A methionine, greasy and flexible among charged arginines, stands on a helix of Hypoxic response protein 1 from Actinoalloteichus. This protein is the target for a 74-residue minibinder.

Target sequence: MTAARHIMTPDPAFLRVEETLHSAVSRIQELDVESMPVCDSDGGLVAMLGQRDIMRQVLAGGLGRERTTIGELDGDKPVSILPDDSAEGLINIMIDHRLRRLPVLDGSRLIGVVSLAAAGEAMPDGDVALLIEALSIP

Starting binder: MSKEELRKELAKYLAKLYEEGEKEFEKIMKKKGKEDKKEAEKAYRKFRKIVFLALLKIYSMDAEELEKAKKLIE

Predicted starting complex, target first:
Amino acid sequence: MTAARHIMTPDPAFLRVEETLHSAVSRIQELDVESMPVCDSDGGLVAMLGQRDIMRQVLAGGLGRERTTIGELDGDKPVSILPDDSAEGLINIMIDHRLRRLPVLDGSRLIGVVSLAAAGEAMPDGDVALLIEALSIP
Amino acid sequence: MSKEELRKELAKYLAKLYEEGEKEFEKIMKKKGKEDKKEAEKAYRKFRKIVFLALLKIYSMDAEELEKAKKLIE
């Protein structure tokens, strides 16, 4: 069994709640990722901000000021996983929630991010990962 | 129309295009064979990038550029 702590990207790049939405969009594009963790000043995870979330906020009229911050956005509590969760369990969560990246929390602390690709590669049948990637698209 | 109002209108247009693109992609993924799905995935990834780059560009446009952009989408 392969656990999340063994396949995660440790110490992941994250956004702070005081960053502007413009900065977040720019960083997501630069890193070419579907989503990024968002942390408060205490280092606690408050969201996984993704492309879909940004467009939803734009439709709601949330992109009105150049200095609109990430912290001003409404959002649901993020789906997270534990360091000892199995790769198979992670994939099921990703499928159920239509997520390609999951934050790994140790208590309240963000310690890593697992991608669908990494979880799929950790499965005994690595070819399944290619089929699972189709689920990451809205 | 103010610069900020033009920016909001253009951003809403882009978000609507993004939403419509998601719907079209989902239809393709339900109906097409494996080869067509791969091509649709590549096209959809490019579409998302273009929409996001356009969103970034809106923030850097002046009032004249925003007015021109609004006319293009009308």
């Amino acid at each position: 069994m392969t656990a999340a702590r063994h396949i995660m990207t440790p110490d992941p790049a994250f956004l702070r709640v005081e960053e502007t939405l413009h900065s977040a969009v720019s960083r997501i594009q630069e890193l070419d990722v579907e989503s990024m963790p968002v942390c408060d000043s205490d280092g606690g995870l408050v969201a996984m901000l993704g492309q879909r979330d940004i467009m939803r906020q734009v439709l709601a009229g949330g992109l009105g000021r150049e200095r609109t911050t990430i912290g001003e956005l409404d959002g649901d509590k993020p789906v997270s996983i534990l360091p000892d969760d199995s790769a198979e369990g992670l994939i099921n969560i990703m499928i159920d929630h239509r997520l390609r990246r999951l934050p790994v929390l140790d208590g309240s602390r963000l310690i890593g991010v697992v991608s669908l690709a990494a979880a799929g590669e950790a499965m005994p049948d690595g070819d399944v990962a290619l089929l699972i990637e189709a689920l990451s698209i809205p | 129309m103010s610069k900020e109002e033009l920016r909001k209108e253009l951003a809403k247009y882009l978000a609507k295009l993004y939403e419509e693109g998601e719907k079209e992609f989902e239809k393709i993924m339900k109906k097409k064979g494996k080869e067509d799905k791969k091509e649709a995935e590549k096209a959809y990834r490019k579409f998302r990038k273009i929409v996001f780059l356009a969103l970034l560009k809106i923030y850097s446009m002046d009032a004249e550029e925003l007015e021109k952009a609004k006319k293009l989408i009308e």

Every structure and change in binding described here is computed, not measured.

Problem: Does Y18M leave binding intact?

Solution: No, it is predicted to impair binding, so the starting design stays. Methionine replaces an aromatic ring on the binder's first helix, but neither version can be placed reliably on the target, so contacts cannot explain the loss.

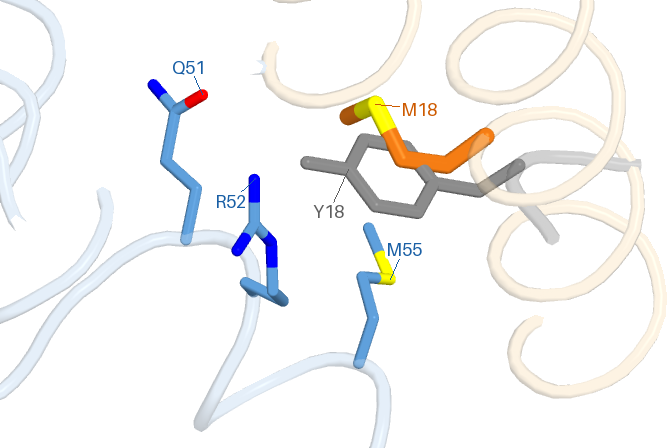
Y18M near target Gln51, Arg52 and Met55, with the old side chain gray, the new one orange and the target's residues blue. These views use one predicted model apiece and draw its polar contacts as dashes; the description keeps to bonds found in a majority of the models.

Problem: Is S60N better, worse or the same as the best design so far?

Solution: Better, by prediction, and it is kept. The binder now takes a defined position, with Asn60 on its second helix grazing target His22. So faint a contact hardly explains the gain.

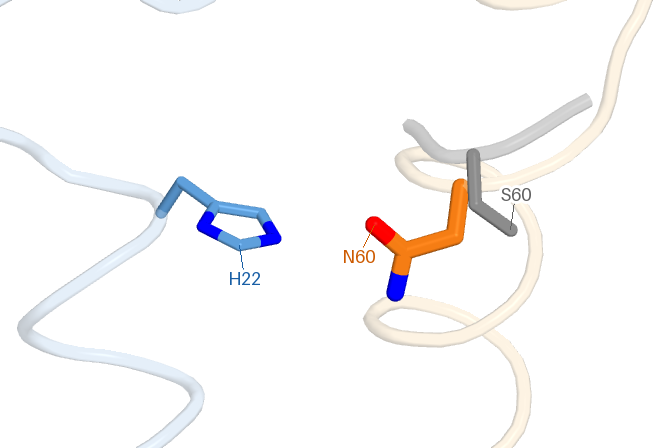
S60N beside target His22.

Problem: Do Y18D and K49S together improve binding?

Solution: No, they bring a large predicted regression and are dropped. Binder Tyr18 lies against target Gln51, Arg52 and Met55, while binder Lys49 forms a salt bridge with target Asp32. Without that ring and that charge, the binder has no reliable placement. Either loss could be responsible.

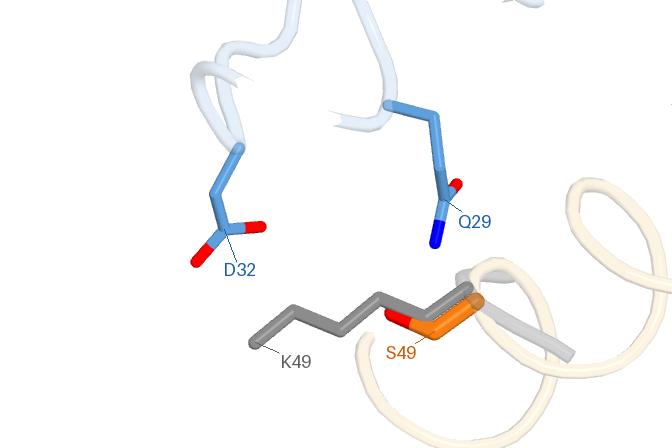
K49S near target Gln29 and Asp32, with the variant laid onto the earlier pose.

Problem: How does a variant with K16R and L56H compare with the best design so far?

Solution: It is modelled to bind more tightly, and both edits are kept. Binder position 16 only brushes target Leu59 either way. Binder Leu56 rests on target His22, Val25 and Ser26, whereas histidine meets Gln29 and hydrogen-bonds to Ser26. A polar ring may suit these polar neighbours, though neither edit is tested alone.

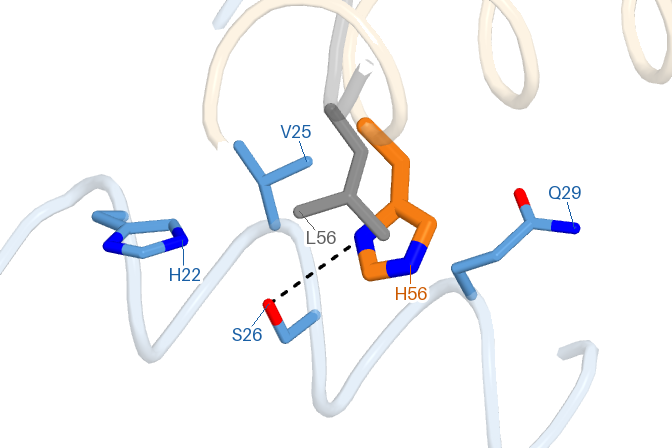
L56H among target His22, Val25, Ser26 and Gln29.

Problem: What is the expected effect of Y59L?

Solution: It is expected to enhance binding greatly, and it is kept. Leucine retains tyrosine's contacts with target His22 and Val25 and adds Leu63. Binder Arg7 and Ala11 also reach that leucine, although binder Lys8 leaves target Gly61. The smaller side chain probably lets both helices settle around the target's loop.

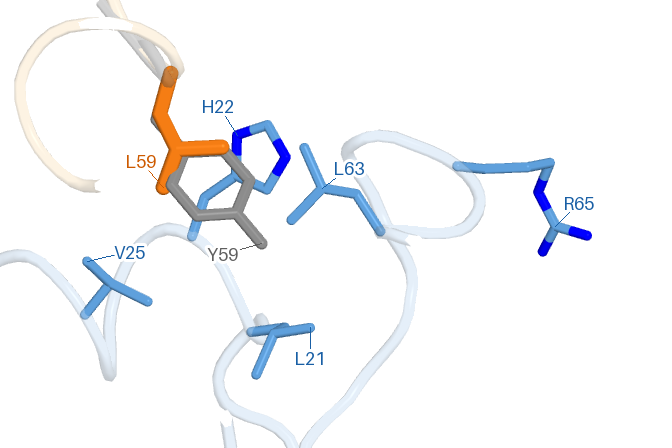
Y59L with target His22, Val25 and Leu63.

Problem: Would A11L with F25Y help or hurt the interaction?

Solution: Hurt, badly, in the prediction, so neither is kept. Binder position 11 trades target Leu63 for a glancing touch on Leu59. Binder position 25 leaves target Ser136 and Pro138 to hydrogen-bond with Arg98. The whole binder shifts, perhaps because the added bulk does not fit.

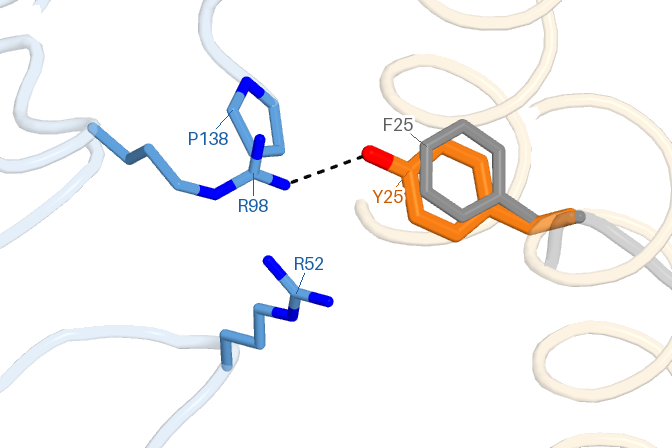
F25Y near target Arg52, Arg98 and Pro138, with the old binder laid onto the new pose.

Problem: Do E22Y and L53K leave binding intact?

Solution: Yes, and predicted binding improves, so both are kept. Binder Tyr22 replaces glutamate's salt bridge to target Arg52 with hydrogen bonds to Arg52 and Arg98, and binder Glu19 takes over the bridge. Binder Tyr18 gains a hydrogen bond to target Gln51. Binder position 53 still touches target Gln29 but loses a backbone hydrogen bond. The richer polar network plausibly explains the pair's gain.

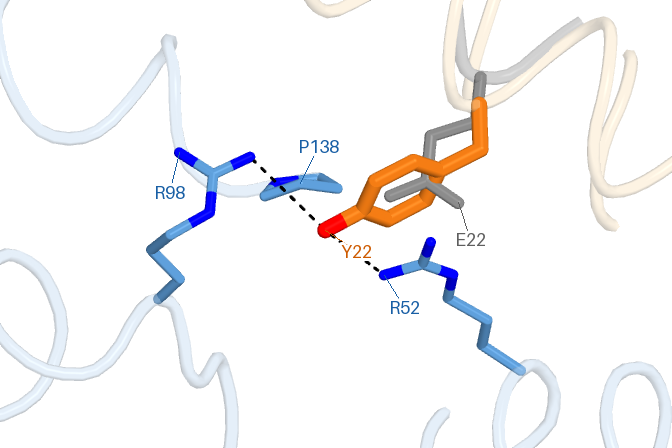
E22Y with target Arg52, Arg98 and Pro138.

Problem: Is K37F better, worse or the same as the best design so far?

Solution: Worse, as modelled, and it is dropped. Lysine skims target Ser136, while phenylalanine settles on Ile132. Binder Tyr22 loses target Pro138, however, and binder Phe25 loses target Ser136 and Ile137, apparently outweighing the new hydrophobic contact.

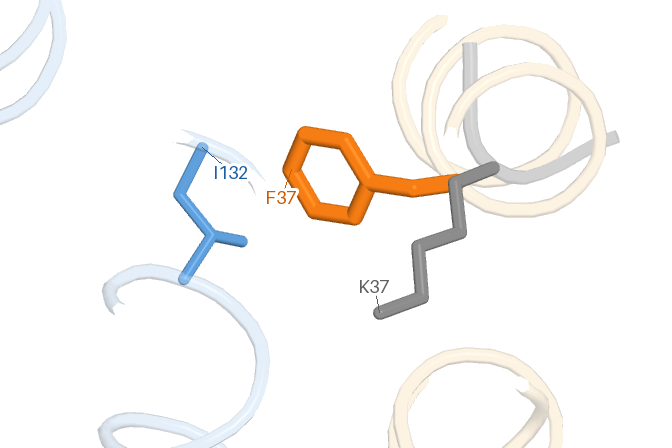
K37F beside target Ile132, with the old binder laid onto the new pose.

Problem: Do K8E and A15K represent an improvement?

Solution: No, predicted binding falls sharply, and both are dropped. Binder Glu8 hydrogen-bonds to the backbone of target Gly62, Leu63 and Gly64, a loop that lysine scarcely reaches. Binder Lys15 keeps alanine's partners, target Met55, Val58 and Leu59, but binder Tyr18 loses target Gln51 and Arg52. A long, charged residue on that hydrophobic patch may lever the helix away.

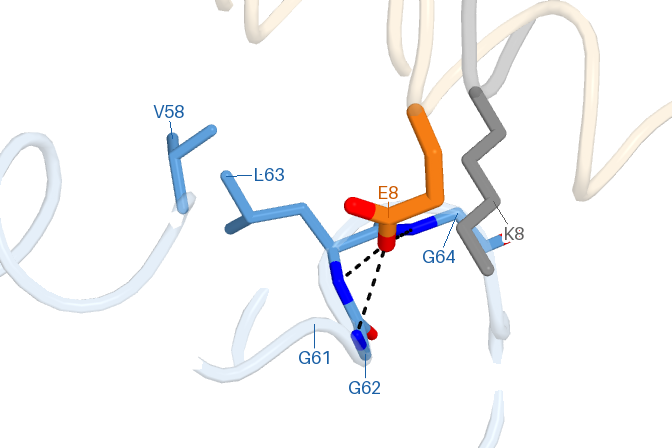
K8E along target Gly61, Gly62, Leu63 and Gly64.

Problem: How does a variant with A15E and R48K compare with the best design so far?

Solution: It is predicted to bind far more weakly and is set aside. Binder Lys48, like arginine, hydrogen-bonds to the backbone of target Pro138. Binder Glu15 abandons the hydrophobic patch for target Ala60, and binder Tyr18 again loses target Gln51. Size or charge at position 15 is the likelier cause.

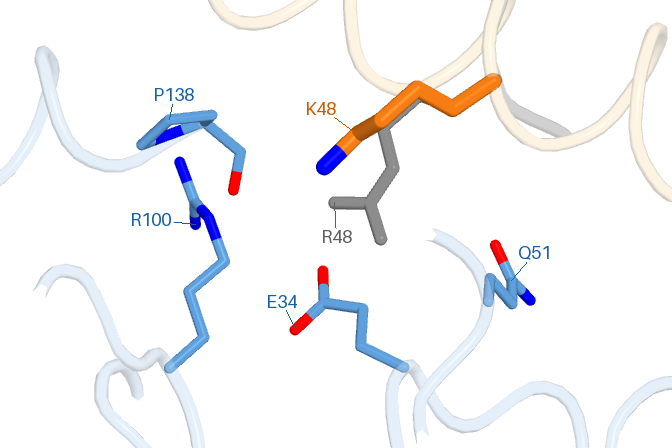
R48K among target Glu34, Gln51, Arg100 and Pro138.

Problem: What is the expected effect of Y22S with K37L?

Solution: They are expected to diminish binding, and neither is kept. Binder Ser22 makes no lasting contact, giving up tyrosine's hydrogen bonds to target Arg52 and Arg98. Binder position 37 moves from target Ser136 to Glu133. Serine is probably too short, though either edit may contribute.

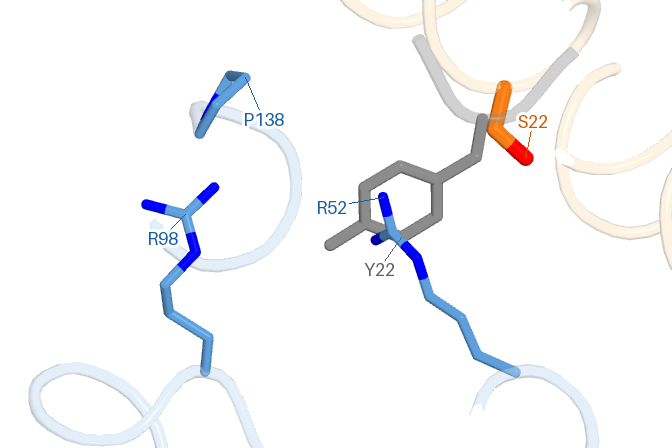
Y22S with target Arg52, Arg98 and Pro138.

Problem: Would L55Y help or hurt?

Solution: Hurt, according to the prediction, so leucine stays. Tyrosine keeps target Val25 and Met55 and adds Val58. The contacts do not explain the loss, though the larger, more polar side chain may fit this hydrophobic spot poorly.

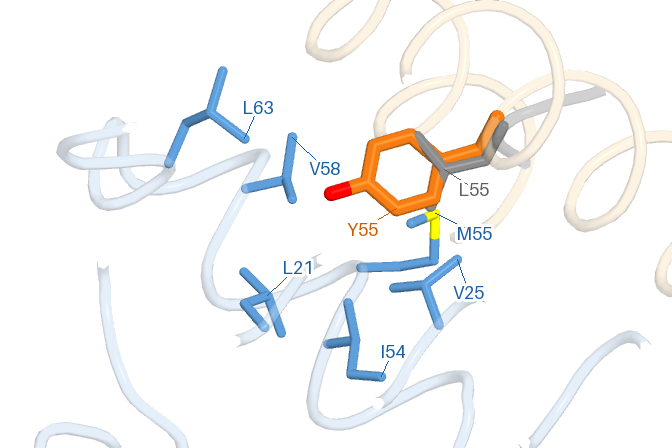
L55Y among target Val25, Met55 and Val58.

Problem: Do K8Q and R48K leave binding intact?

Solution: Yes, they improve computed binding and are carried forward. Where lysine just brushes target Leu63, binder Gln8 hydrogen-bonds to the backbone of target Leu63 and Gly64. Binder Lys48 exchanges the bond to target Pro138 for a salt bridge with Glu34, while staying near the like-charged Arg100. Either new pairing could account for the gain.

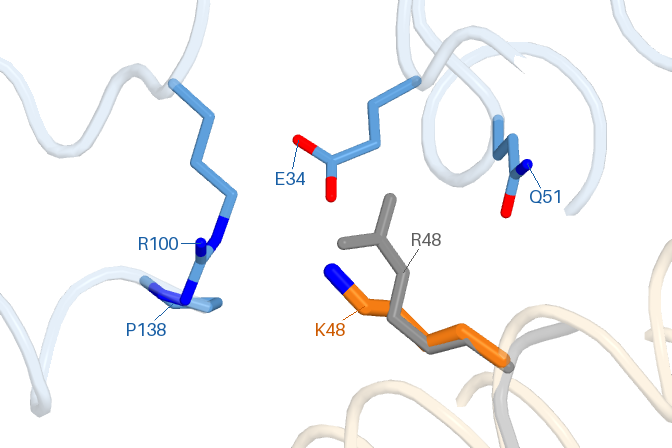
R48K with target Glu34, Arg100 and Pro138.

Problem: Is E19L better, worse or the same as the best design so far?

Solution: About the same, by prediction, so glutamate stays. Leucine gives up the salt bridge to target Arg52 and instead lies against Arg52, Met55, Arg56 and Leu59. Binder Tyr22 also loses its hydrogen bond to target Arg52. Added packing seems to offset the lost polar contacts.

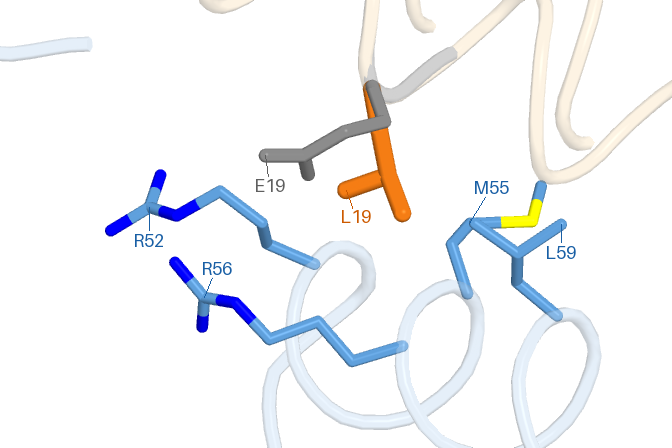
E19L among target Arg52, Met55, Arg56 and Leu59.

Problem: Do Q8E and E9A improve binding?

Solution: No, modelled binding is much the same, and neither is adopted. Binder Glu8 touches only target Gly62, without glutamine's backbone hydrogen bonds, which suggests those bonds are dispensable. Binder position 9 has no consistent partner before or after.

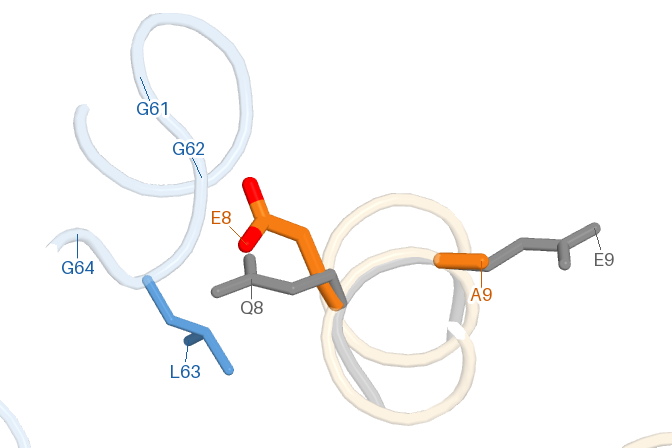
Q8E and E9A with target Gly62, Leu63 and Gly64.

Problem: How does a variant with A11Y and K38F compare with the best design so far?

Solution: Its computed binding is far weaker, and it is dropped. Binder Phe38 leans more fully on target Leu135 than lysine does. Binder Tyr11 still meets target Leu63, but binder Arg7 and Gln8 lose contacts with that loop. As with A11L, bulk here may wedge the helix away, though neither trial isolates it.

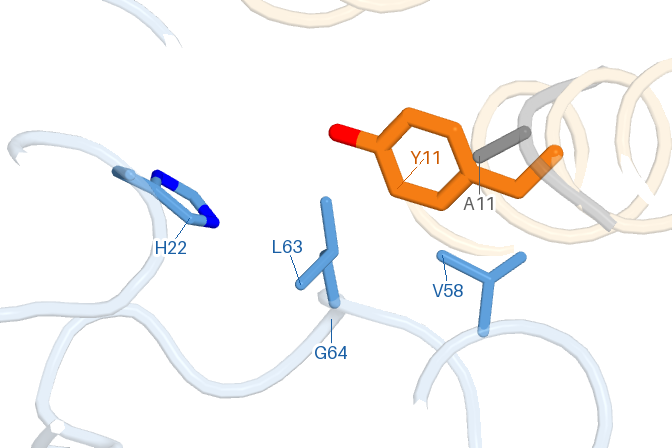
A11Y near target His22, Val58, Leu63 and Gly64.

Problem: What is the expected effect of combining K37F and L55Y?

Solution: They are expected to diminish binding greatly, and both are dropped. Binder Phe37 loses lysine's light touch on target Leu135 and Ser136. Binder Tyr55 adds target Ile54 and Val58, but binder Ala11 comes off target Leu63. Each edit is unfavorable alone, and their costs appear to accumulate.

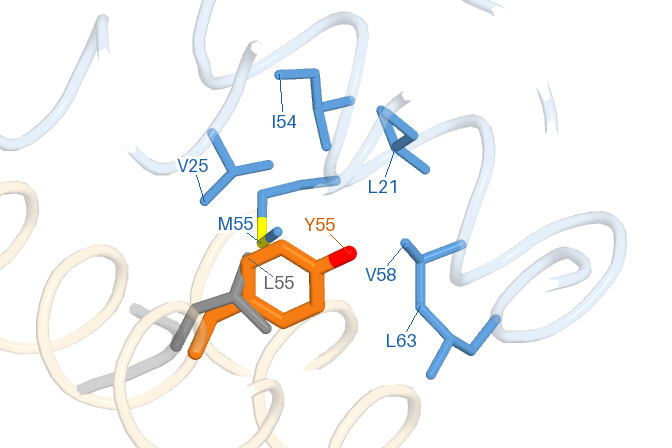
L55Y with target Val25, Ile54, Met55 and Val58.

Problem: Would Y18L with E41K help or hurt?

Solution: Hurt, severely, as modelled, so neither is kept. Binder Leu18 retains target Met55 but loses Gln51 and Arg52. Binder Lys41 touches target Ser136, giving up glutamate's salt bridge to Arg100 and its contact with Leu135. Both the missing ring and the reversed charge could matter.

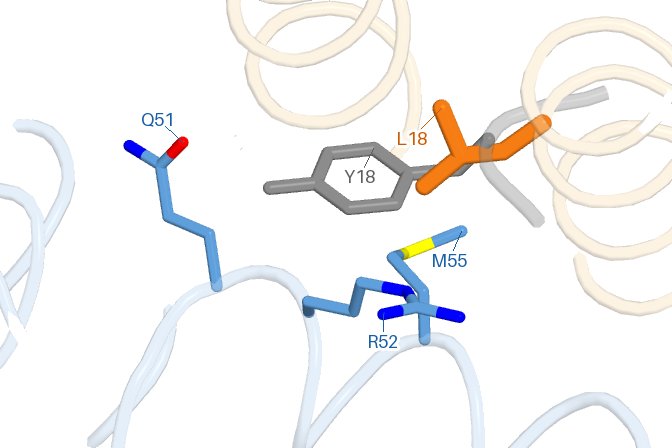
Y18L with target Gln51, Arg52 and Met55.

Problem: Does Q8E alone leave binding intact?

Solution: Yes, predicted binding is essentially untouched, and glutamine stays. Glutamate still lies on target Gly62 and Leu63, keeping the backbone hydrogen bond to Leu63 but not Gly64. This tolerance suggests that A15K is the costly half of the earlier pairing with K8E.

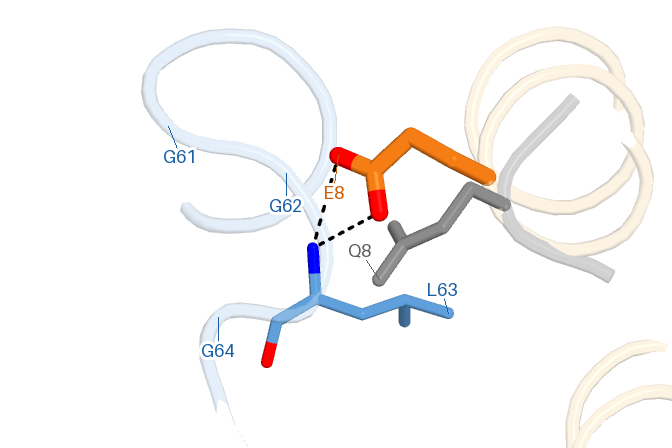
Q8E beside target Gly62, Leu63 and Gly64.

The best design overall carries K8Q, K16R, E22Y, R48K, L53K, L56H, Y59L and S60N. It is predicted to bind far better than the start, with a confidently modelled interface.

Final binder: MSKEELRQELAKYLARLYEEGYKEFEKIMKKKGKEDKKEAEKAYRKFKKIVFKALHKILNMDAEELEKAKKLIE

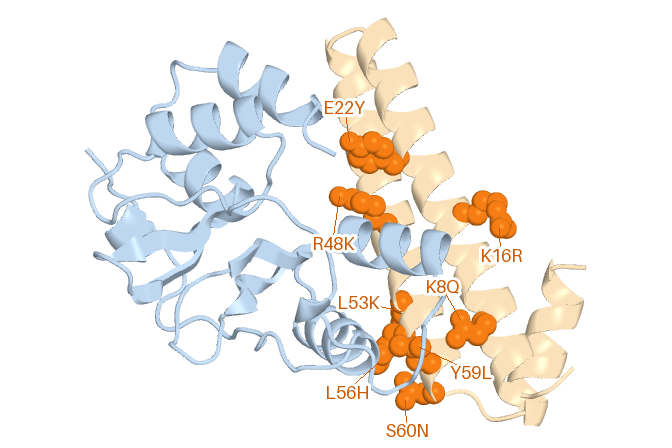
The final complex, with the target pale blue, the binder pale orange and side chains that differ from the start as orange spheres.

Against this target, the predictions favor compact hydrophobic side chains over Val25, Met55, Val58, Leu59 and Leu63. The binder supplies Ala11 and Ala15 from its first helix and Leu55 and Leu59 from its second, with Phe52 packed alongside. They also favor tyrosines at binder positions 18 and 22, which combine packing with hydrogen bonds to target Gln51, Arg52 and Arg98, while binder Phe25 covers the target's tail.

Around this core, the favored design pairs opposite charges: binder Glu26 and Glu41 with target Arg98 and Arg100, and binder Lys48 and Lys49 with target Glu34 and Asp32. Binder position 8 accepts glutamine or glutamate, and position 19 glutamate or leucine. The predictions argue against tyrosine at binder positions 55 and 59, phenylalanine at 37 and replacing Tyr18. On the evidence of paired edits, they also argue against bulk at 11 and long, charged side chains at 15.